Interviewer: The starting design is an antibody Fv against the motility quorum-sensing regulator MqsR.

The target sequence is: MEKRTPTYDLEGFRQEFCSAKALRMTRTAQDTGLQLGLTLQDVVQVVQSMKRAHFSKSMTSHANHRIWQDVYHVPWGSVLLYVKLTVDDRGRLILSMKEK

The starting sequences are: VH: QVQLLESGGKLVKPGGSLRLSCAASGFTFSYYDMIWIRQAPGKGLEWISYINRSGSKTIYADSLMGRFTISRDNAKNSLYLQMNSLRTEDTAVYYCARDDGHDDEEIVVYTYLDHWGQGTLVTVSS VL: DIVMTQSPLSLPVTPGEPASISCRSSQSSLERKSAVYVEWYLQKPGQSPQLLIYLAEIQFSGVPDRFSGSGSGTDFTLKISRVEAEDAGVYYCMQRVEYPLTFGGGTKVEIK

Modelled complex:
Amino acid sequence: MEKRTPTYDLEGFRQEFCSAKALRMTRTAQDTGLQLGLTLQDVVQVVQSMKRAHFSKSMTSHANHRIWQDVYHVPWGSVLLYVKLTVDDRGRLILSMKEK
Amino acid sequence: QVQLLESGGKLVKPGGSLRLSCAASGFTFSYYDMIWIRQAPGKGLEWISYINRSGSKTIYADSLMGRFTISRDNAKNSLYLQMNSLRTEDTAVYYCARDDGHDDEEIVVYTYLDHWGQGTLVTVSS
Amino acid sequence: DIVMTQSPLSLPVTPGEPASISCRSSQSSLERKSAVYVEWYLQKPGQSPQLLIYLAEIQFSGVPDRFSGSGSGTDFTLKISRVEAEDAGVYYCMQRVEYPLTFGGGTKVEIK
Repeated sequence: MEKRTPTYDLEGFRQEFCSAKALRMTRTAQDTGLQLGLTLQDVVQVVQSMKRAHFSKSMTSHANHRIWQDVYHVPWGSVLLYVKLTVDDRGRLILSMKEK
Repeated sequence: QVQLLESGGKLVKPGGSLRLSCAASGFTFSYYDMIWIRQAPGKGLEWISYINRSGSKTIYADSLMGRFTISRDNAKNSLYLQMNSLRTEDTAVYYCARDDGHDDEEIVVYTYLDHWGQGTLVTVSS
Repeated sequence: DIVMTQSPLSLPVTPGEPASISCRSSQSSLERKSAVYVEWYLQKPGQSPQLLIYLAEIQFSGVPDRFSGSGSGTDFTLKISRVEAEDAGVYYCMQRVEYPLTFGGGTKVEIK
């Protein structure tokens, strides 16, 4: 399922993911950062640079149809990042990221 | 306060069987994957088994040759290791450790062994 | 299986001096997507292991700043900038690239 409005408050993610130690990243996001030569501090700056205008869609997880994932297309240097903001079943904020 | 407490280690004869327990407290056990690690006297650490948070997936070290079974009872906050056909080389301190679990294969987060139990000694000798 | 080779096996250190421990993975450095999936553990005498570093370089909560990790690919290093008496024990690296999880052979740090 998809919708055109965010499920999650972007400012909440920006406030939580304010340092490298605060990041909760999927292995996909970690691997993308390594492939693009991004430090963990660079990933923090990607999150801090995100705006509502970057929002693309909100969609349900294929693995759990009760969990929504907010998709942002975020410019970063010469690439465009496909960034997902979501939660786990404990409500913990989670970041996933790949090159678009 | 997060605690993991192993029990059941004792002296057994080769070919014998033994069941180890790991009692969890101070956290929601059903959110975590669990791991058994052993350490022979004076030797290094060896990972031996993994079980995911629901108990639906298990992985074993090949060196166990199918002799050990990991299981969990989330209602009792307990992890188990059933050890059969024990050999002298199974003599070790056995540790349980927790690993942050995930409920969605699309959001597999990097994790680490942030808490270990104090260990229980298994001695396999005639 | 990925083999983790630590050196040195034994490291006597004078209090206040730096220490450096090396860990080499048998995994090829061309596996870029998992190049930093290494953790460091300390086992103090008579204790169970405790986590120090994850993702090759991130200090676990409560770990003193004198502990630092570095490396990518196949070569990883744990450094202690000024060793204290409480740092004595055996240090293990571990890879989390794939199962079976494998540890290095350990480095015993002794305070002289």

How does it sit?

Designer: Structures and binding effects alike are predictions from computed models, not measurements. Numbering runs sequentially along each chain.

Heavy CDR3 dominates. Heavy Asp100 forms salt bridges with target Arg90 and Arg92, heavy Glu106 reaches the target's Ser61 loop, and heavy Ile107 and Val109 rest against target Ile94. The light chain covers the target's helical surface around Gln30 and Leu34.

Interviewer: Does heavy D100Y/E106L weaken or strengthen the grip?

Designer: It weakens the predicted grip greatly. Tyrosine cannot keep the salt bridges, and leucine cannot replace heavy Glu106's hydrogen bonds to target Ser61, Gln69 and the His62 backbone. No reliable pose emerges, so either loss could be responsible.

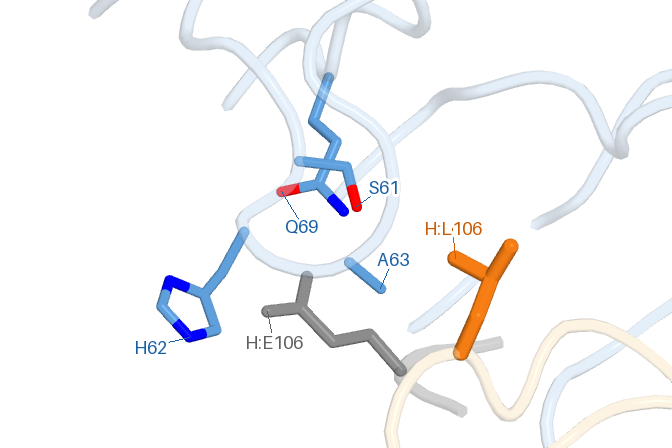
Heavy E106L, old side chain gray and new orange, with target Ser61, His62, Ala63 and Gln69 in blue. Throughout, dashed lines are the polar contacts of just the one model drawn; the text goes by what most predictions agree on, which may be fewer bonds.

Interviewer: How would heavy I107V with light Y54W change the interaction?

Designer: It is predicted to weaken it. Heavy Ile107 lies against target Thr26, Thr86 and Ile94, whereas the shorter valine only grazes Thr26, perhaps leaving a gap. In the light framework, tryptophan loses the tyrosine's faint contact with target Lys21.

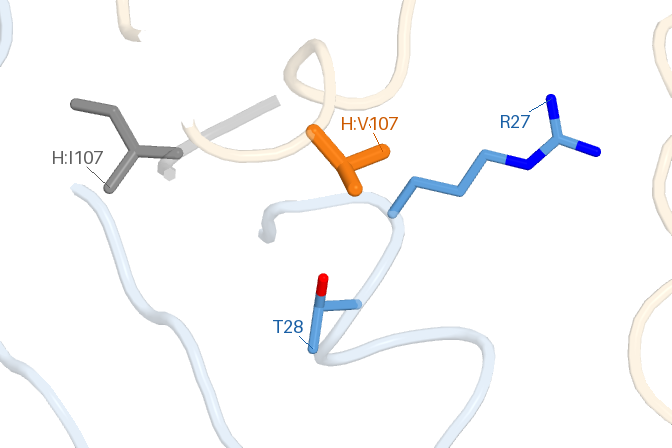
Heavy I107V, with target Arg27 and Thr28.

Interviewer: Should I expect light K33F/Y54K to leave binding intact, or change it?

Designer: Expect a large change for the worse. Light Lys33 leans on target Asp31, so phenylalanine removes a positive charge beside an acid, while light Lys54 adds one near target Lys21. That explanation is tentative, since the variant cannot be placed confidently.

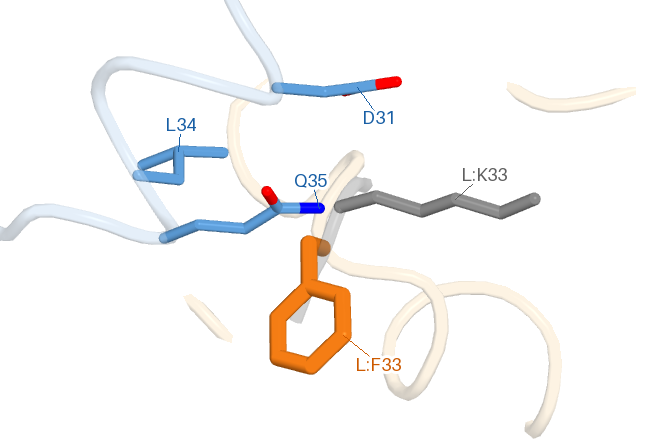
Light K33F, with target Asp31, Leu34 and Gln35.

Interviewer: With heavy G101Q and light L55N, would the complex be more or less stable?

Designer: Much less stable in the model, with no dependable pose. Heavy Gly101 hydrogen-bonds through its backbone to target Arg90, and a side chain may distort that geometry. Asparagine may also fit target Gln30 less snugly than light Leu55 does.

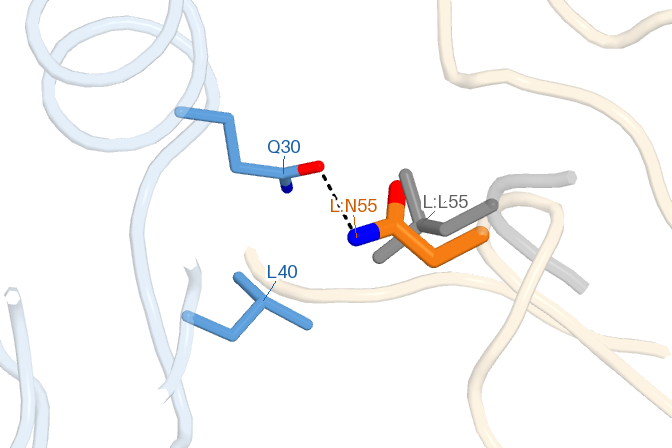
Light L55N, with target Gln30 and Leu40.

Interviewer: Up, down or flat: how does light V36Y/Q59W affect binding?

Designer: Predicted binding goes far down. Light Val36 sits against target Leu34, and light Gln59 brushes target Lys21. Large aromatic rings may crowd that surface, though their placement is uncertain.

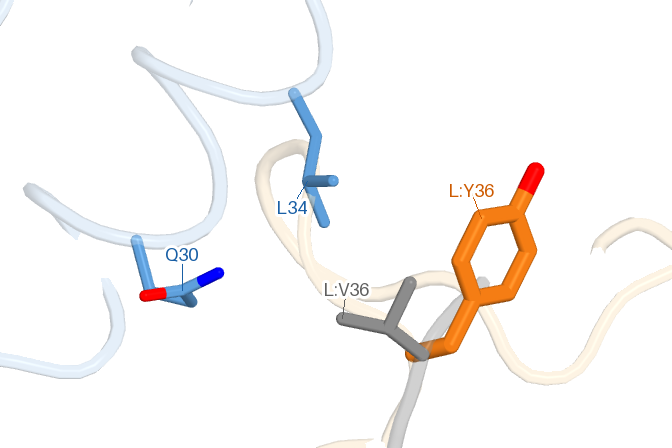
Light V36Y overlaid on the working design's pose, with target Gln30 and Leu34.

Interviewer: Rate heavy D103F/Y110D as a modification.

Designer: Harmful, the prediction says. Heavy Asp103 contacts target Asp89 despite their like charges, and heavy Tyr110 skims target Met25 and Arg27. Neither replacement holds a steady contact. Light Arg96 and Val97 gain backbone hydrogen bonds to target Arg27, but heavy Gly101 loses its bond to target Arg90.

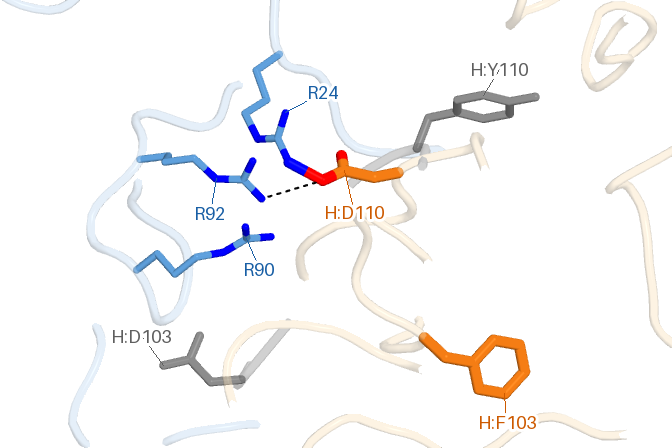
Heavy D103F/Y110D, with target Arg24, Arg90 and Arg92.

Interviewer: Does heavy D100Y/D103T loosen or tighten the grip?

Designer: It loosens the modelled grip greatly. Heavy Tyr100 hydrogen-bonds to target Asp88 and lies against Arg90 and Arg92, which probably cannot compensate for the lost salt bridges. Heavy Thr103 also scarcely reaches target Asp89.

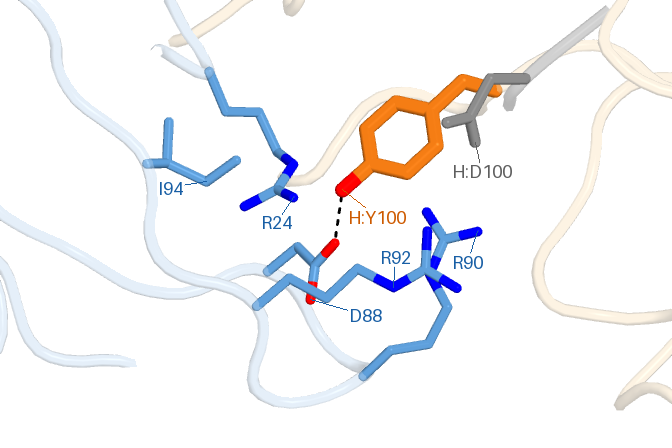
Heavy D100Y, with target Arg24, Asp88, Arg90, Arg92 and Ile94.

Interviewer: How would heavy D100G/G101D change the interaction?

Designer: It is expected to weaken it severely, and no clear pose emerges. The acid moves just one position, but may then miss target Arg90 and Arg92. Moving the glycine may also reshape the loop.

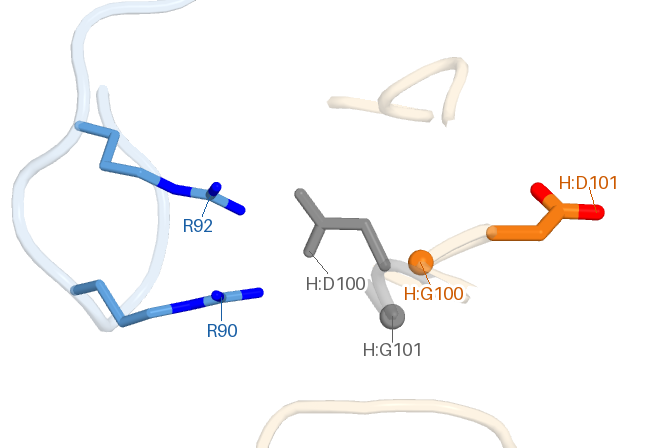
Heavy D100G/G101D overlaid on the working design's pose, with target Arg90 and Arg92.

Interviewer: Should light A35G/R96Q preserve binding or change it?

Designer: Change it, much for the worse, by prediction. Light Ala35 only brushes target Leu34, as light Arg96 does target Arg27, and the variant's pose is uncertain. These contacts don't explain so large a loss.

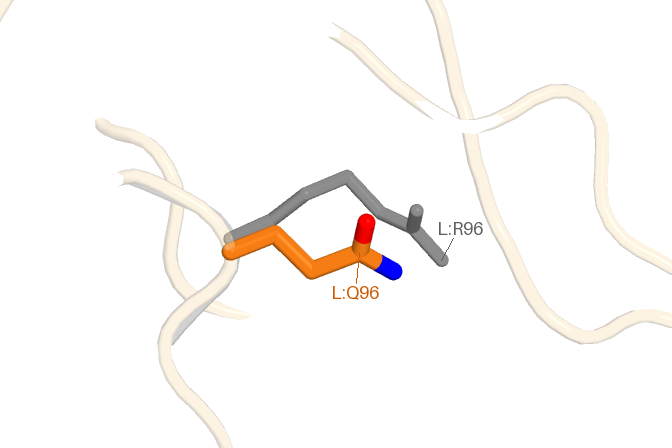
Light R96Q overlaid on the working design's pose, with no target residue near enough to draw.

Interviewer: If heavy G101N/V108T went in, would the complex be more or less stable?

Designer: Far less stable, as computed, with no trustworthy pose. Both original residues bond through their backbones, heavy Gly101 to target Arg90 and heavy Val108 to target Arg27. The new side chains might disturb the loop shape those bonds need.

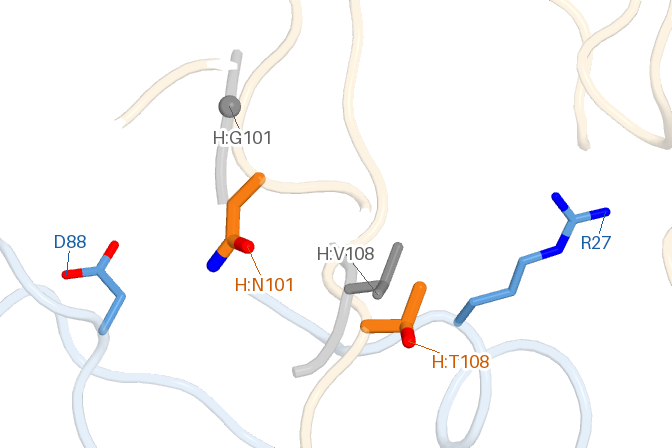
Heavy G101N/V108T, with target Arg27 and Asp88.

Interviewer: Up, down or flat for heavy D104N with light V36Q?

Designer: Up, in the prediction, so this replaces the start as the working design. Heavy Asn104 keeps the aspartate's hydrogen bond to target Ser61 and contact with Ala63, suggesting the charge is unnecessary. Light Gln36 touches target Leu34 less than valine does, and light Lys33 leaves target Asp31.

Light Arg96 and Val97 gain backbone bonds to target Arg27. Those may help, but they also appear in the unfavorable heavy D103F/Y110D round, and neither mutation can take sole credit.

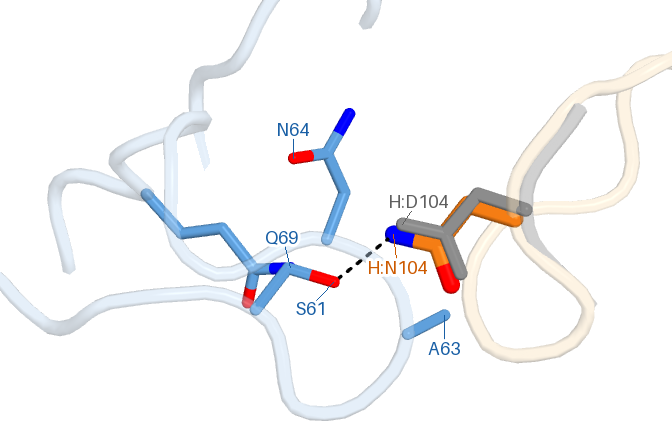
Heavy D104N, with target Ser61, Ala63, Asn64 and Gln69.

Interviewer: Rate adding heavy I107N and light R32L.

Designer: Beneficial, according to the model, and both join the working design. Heavy Asn107 stays against target Thr26 and trades packing with Thr86 and Ile94 for hydrogen bonds to Gln69 and Lys84. Heavy Glu106 gains a salt bridge to that lysine while losing its packing against target His62. A small amide apparently suits this partly polar site. Light Leu32 merely grazes target Leu34, like the arginine before it, though it may still contribute.

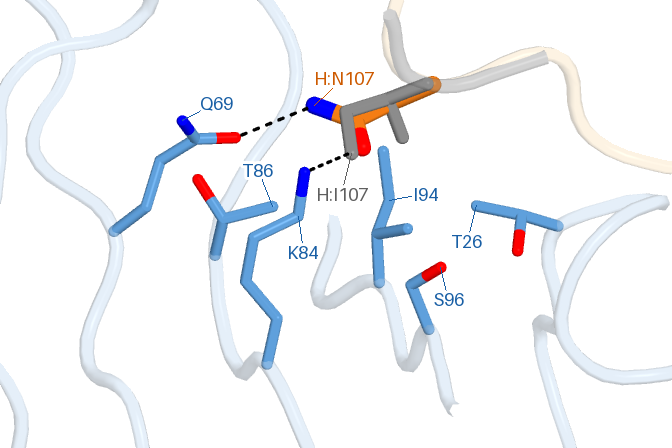
Heavy I107N, with target Thr26, Gln69, Lys84, Thr86 and Ile94.

Interviewer: Does heavy Y31E/N107Y weaken or strengthen that design's grip?

Designer: It weakens the predicted grip greatly, leaving the pose unresolved. Heavy Tyr31 rests against target Arg90 and bonds to it through the backbone, and glutamate's charge may not make up for the ring. Heavy Tyr107 may be too bulky to reproduce asparagine's hydrogen bonds.

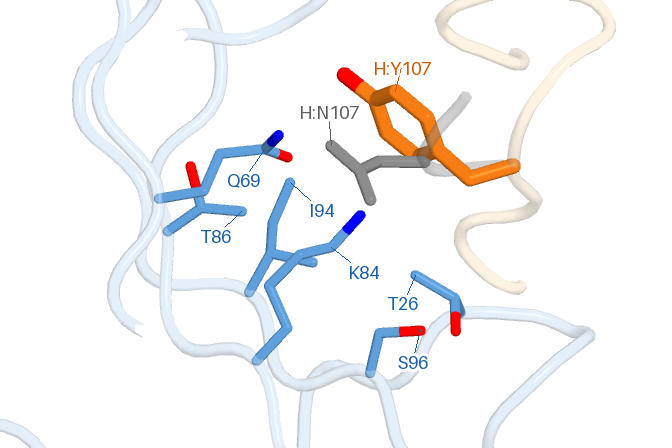
Heavy N107Y overlaid on the working design's pose, with target Thr26, Gln69 and Lys84.

Interviewer: How would heavy Y32D/D103H change the interaction?

Designer: It would weaken it sharply in the model. Heavy Asp32 turns a glancing contact with target Arg90 into a salt bridge, but heavy Tyr31 and Gly101 lose their backbone bonds to that arginine. Heavy Asp103 nestles against target Asp88 and Asp89 and bonds to the latter's backbone, whereas histidine only skims Asp88.

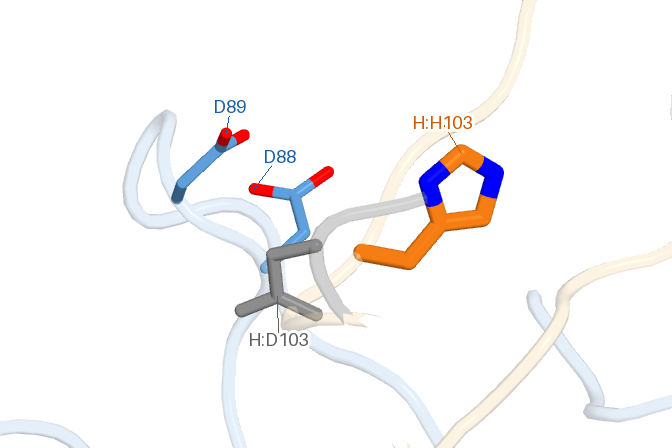
Heavy D103H, with target Asp88 and Asp89.

Interviewer: Should I expect heavy D103A with light F60L to leave binding intact, or change it?

Designer: Expect it to become much worse. Heavy Ala103 still touches target Asp88 but loses the bond to Asp89, and heavy Gly101 again releases target Arg90. Light position 60 has no steady contact either way. The aspartate's hydrogen bond may outweigh its charge repulsion.

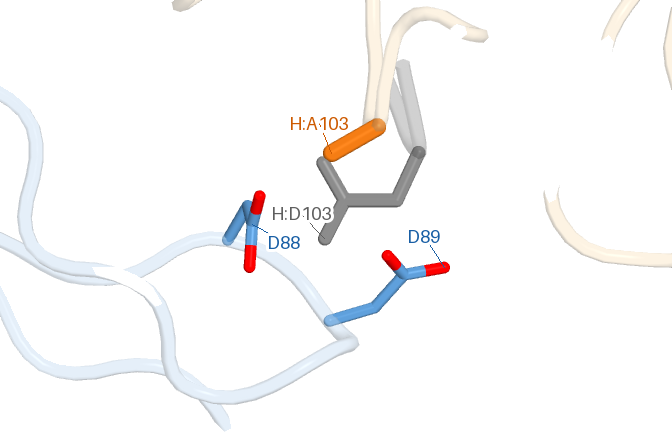
Heavy D103A, with target Asp88 and Asp89.

Interviewer: Which design comes out best overall?

Designer: The predictions favor heavy D104N/I107N with light R32L/V36Q, whose interface is modelled confidently.

Its sequences are: VH: QVQLLESGGKLVKPGGSLRLSCAASGFTFSYYDMIWIRQAPGKGLEWISYINRSGSKTIYADSLMGRFTISRDNAKNSLYLQMNSLRTEDTAVYYCARDDGHDNEENVVYTYLDHWGQGTLVTVSS VL: DIVMTQSPLSLPVTPGEPASISCRSSQSSLELKSAQYVEWYLQKPGQSPQLLIYLAEIQFSGVPDRFSGSGSGTDFTLKISRVEAEDAGVYYCMQRVEYPLTFGGGTKVEIK

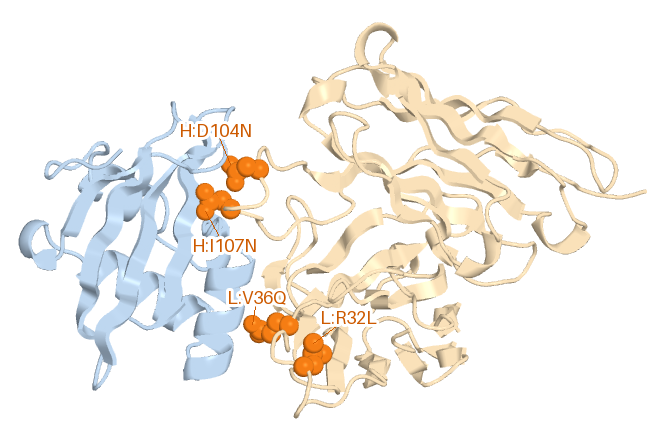
The whole final complex, target pale blue and binder pale orange, with side chains that differ from the start as orange spheres.

Interviewer: What does this target want from a binder?

Designer: Every round pairs mutations, so individual preferences are inferences. Around target Arg90, the predictions favor an acid at heavy 100, glycine at heavy 101 and tyrosine at heavy 31, with heavy Asp103 bonding to the target's Asp89 backbone. Toward target Ser61, Gln69 and Lys84, they favor heavy Glu106 and small amides at heavy 104 and 107. Heavy Val108 supplies backbone pairing and heavy Val109 nonpolar packing, while light Tyr37, Leu55 and Ile58 cover the helical surface.

They disfavor replacing heavy Asp100, Gly101 or Asp103, putting valine or tyrosine at heavy 107, and adding large aromatic side chains along the light chain's contact face.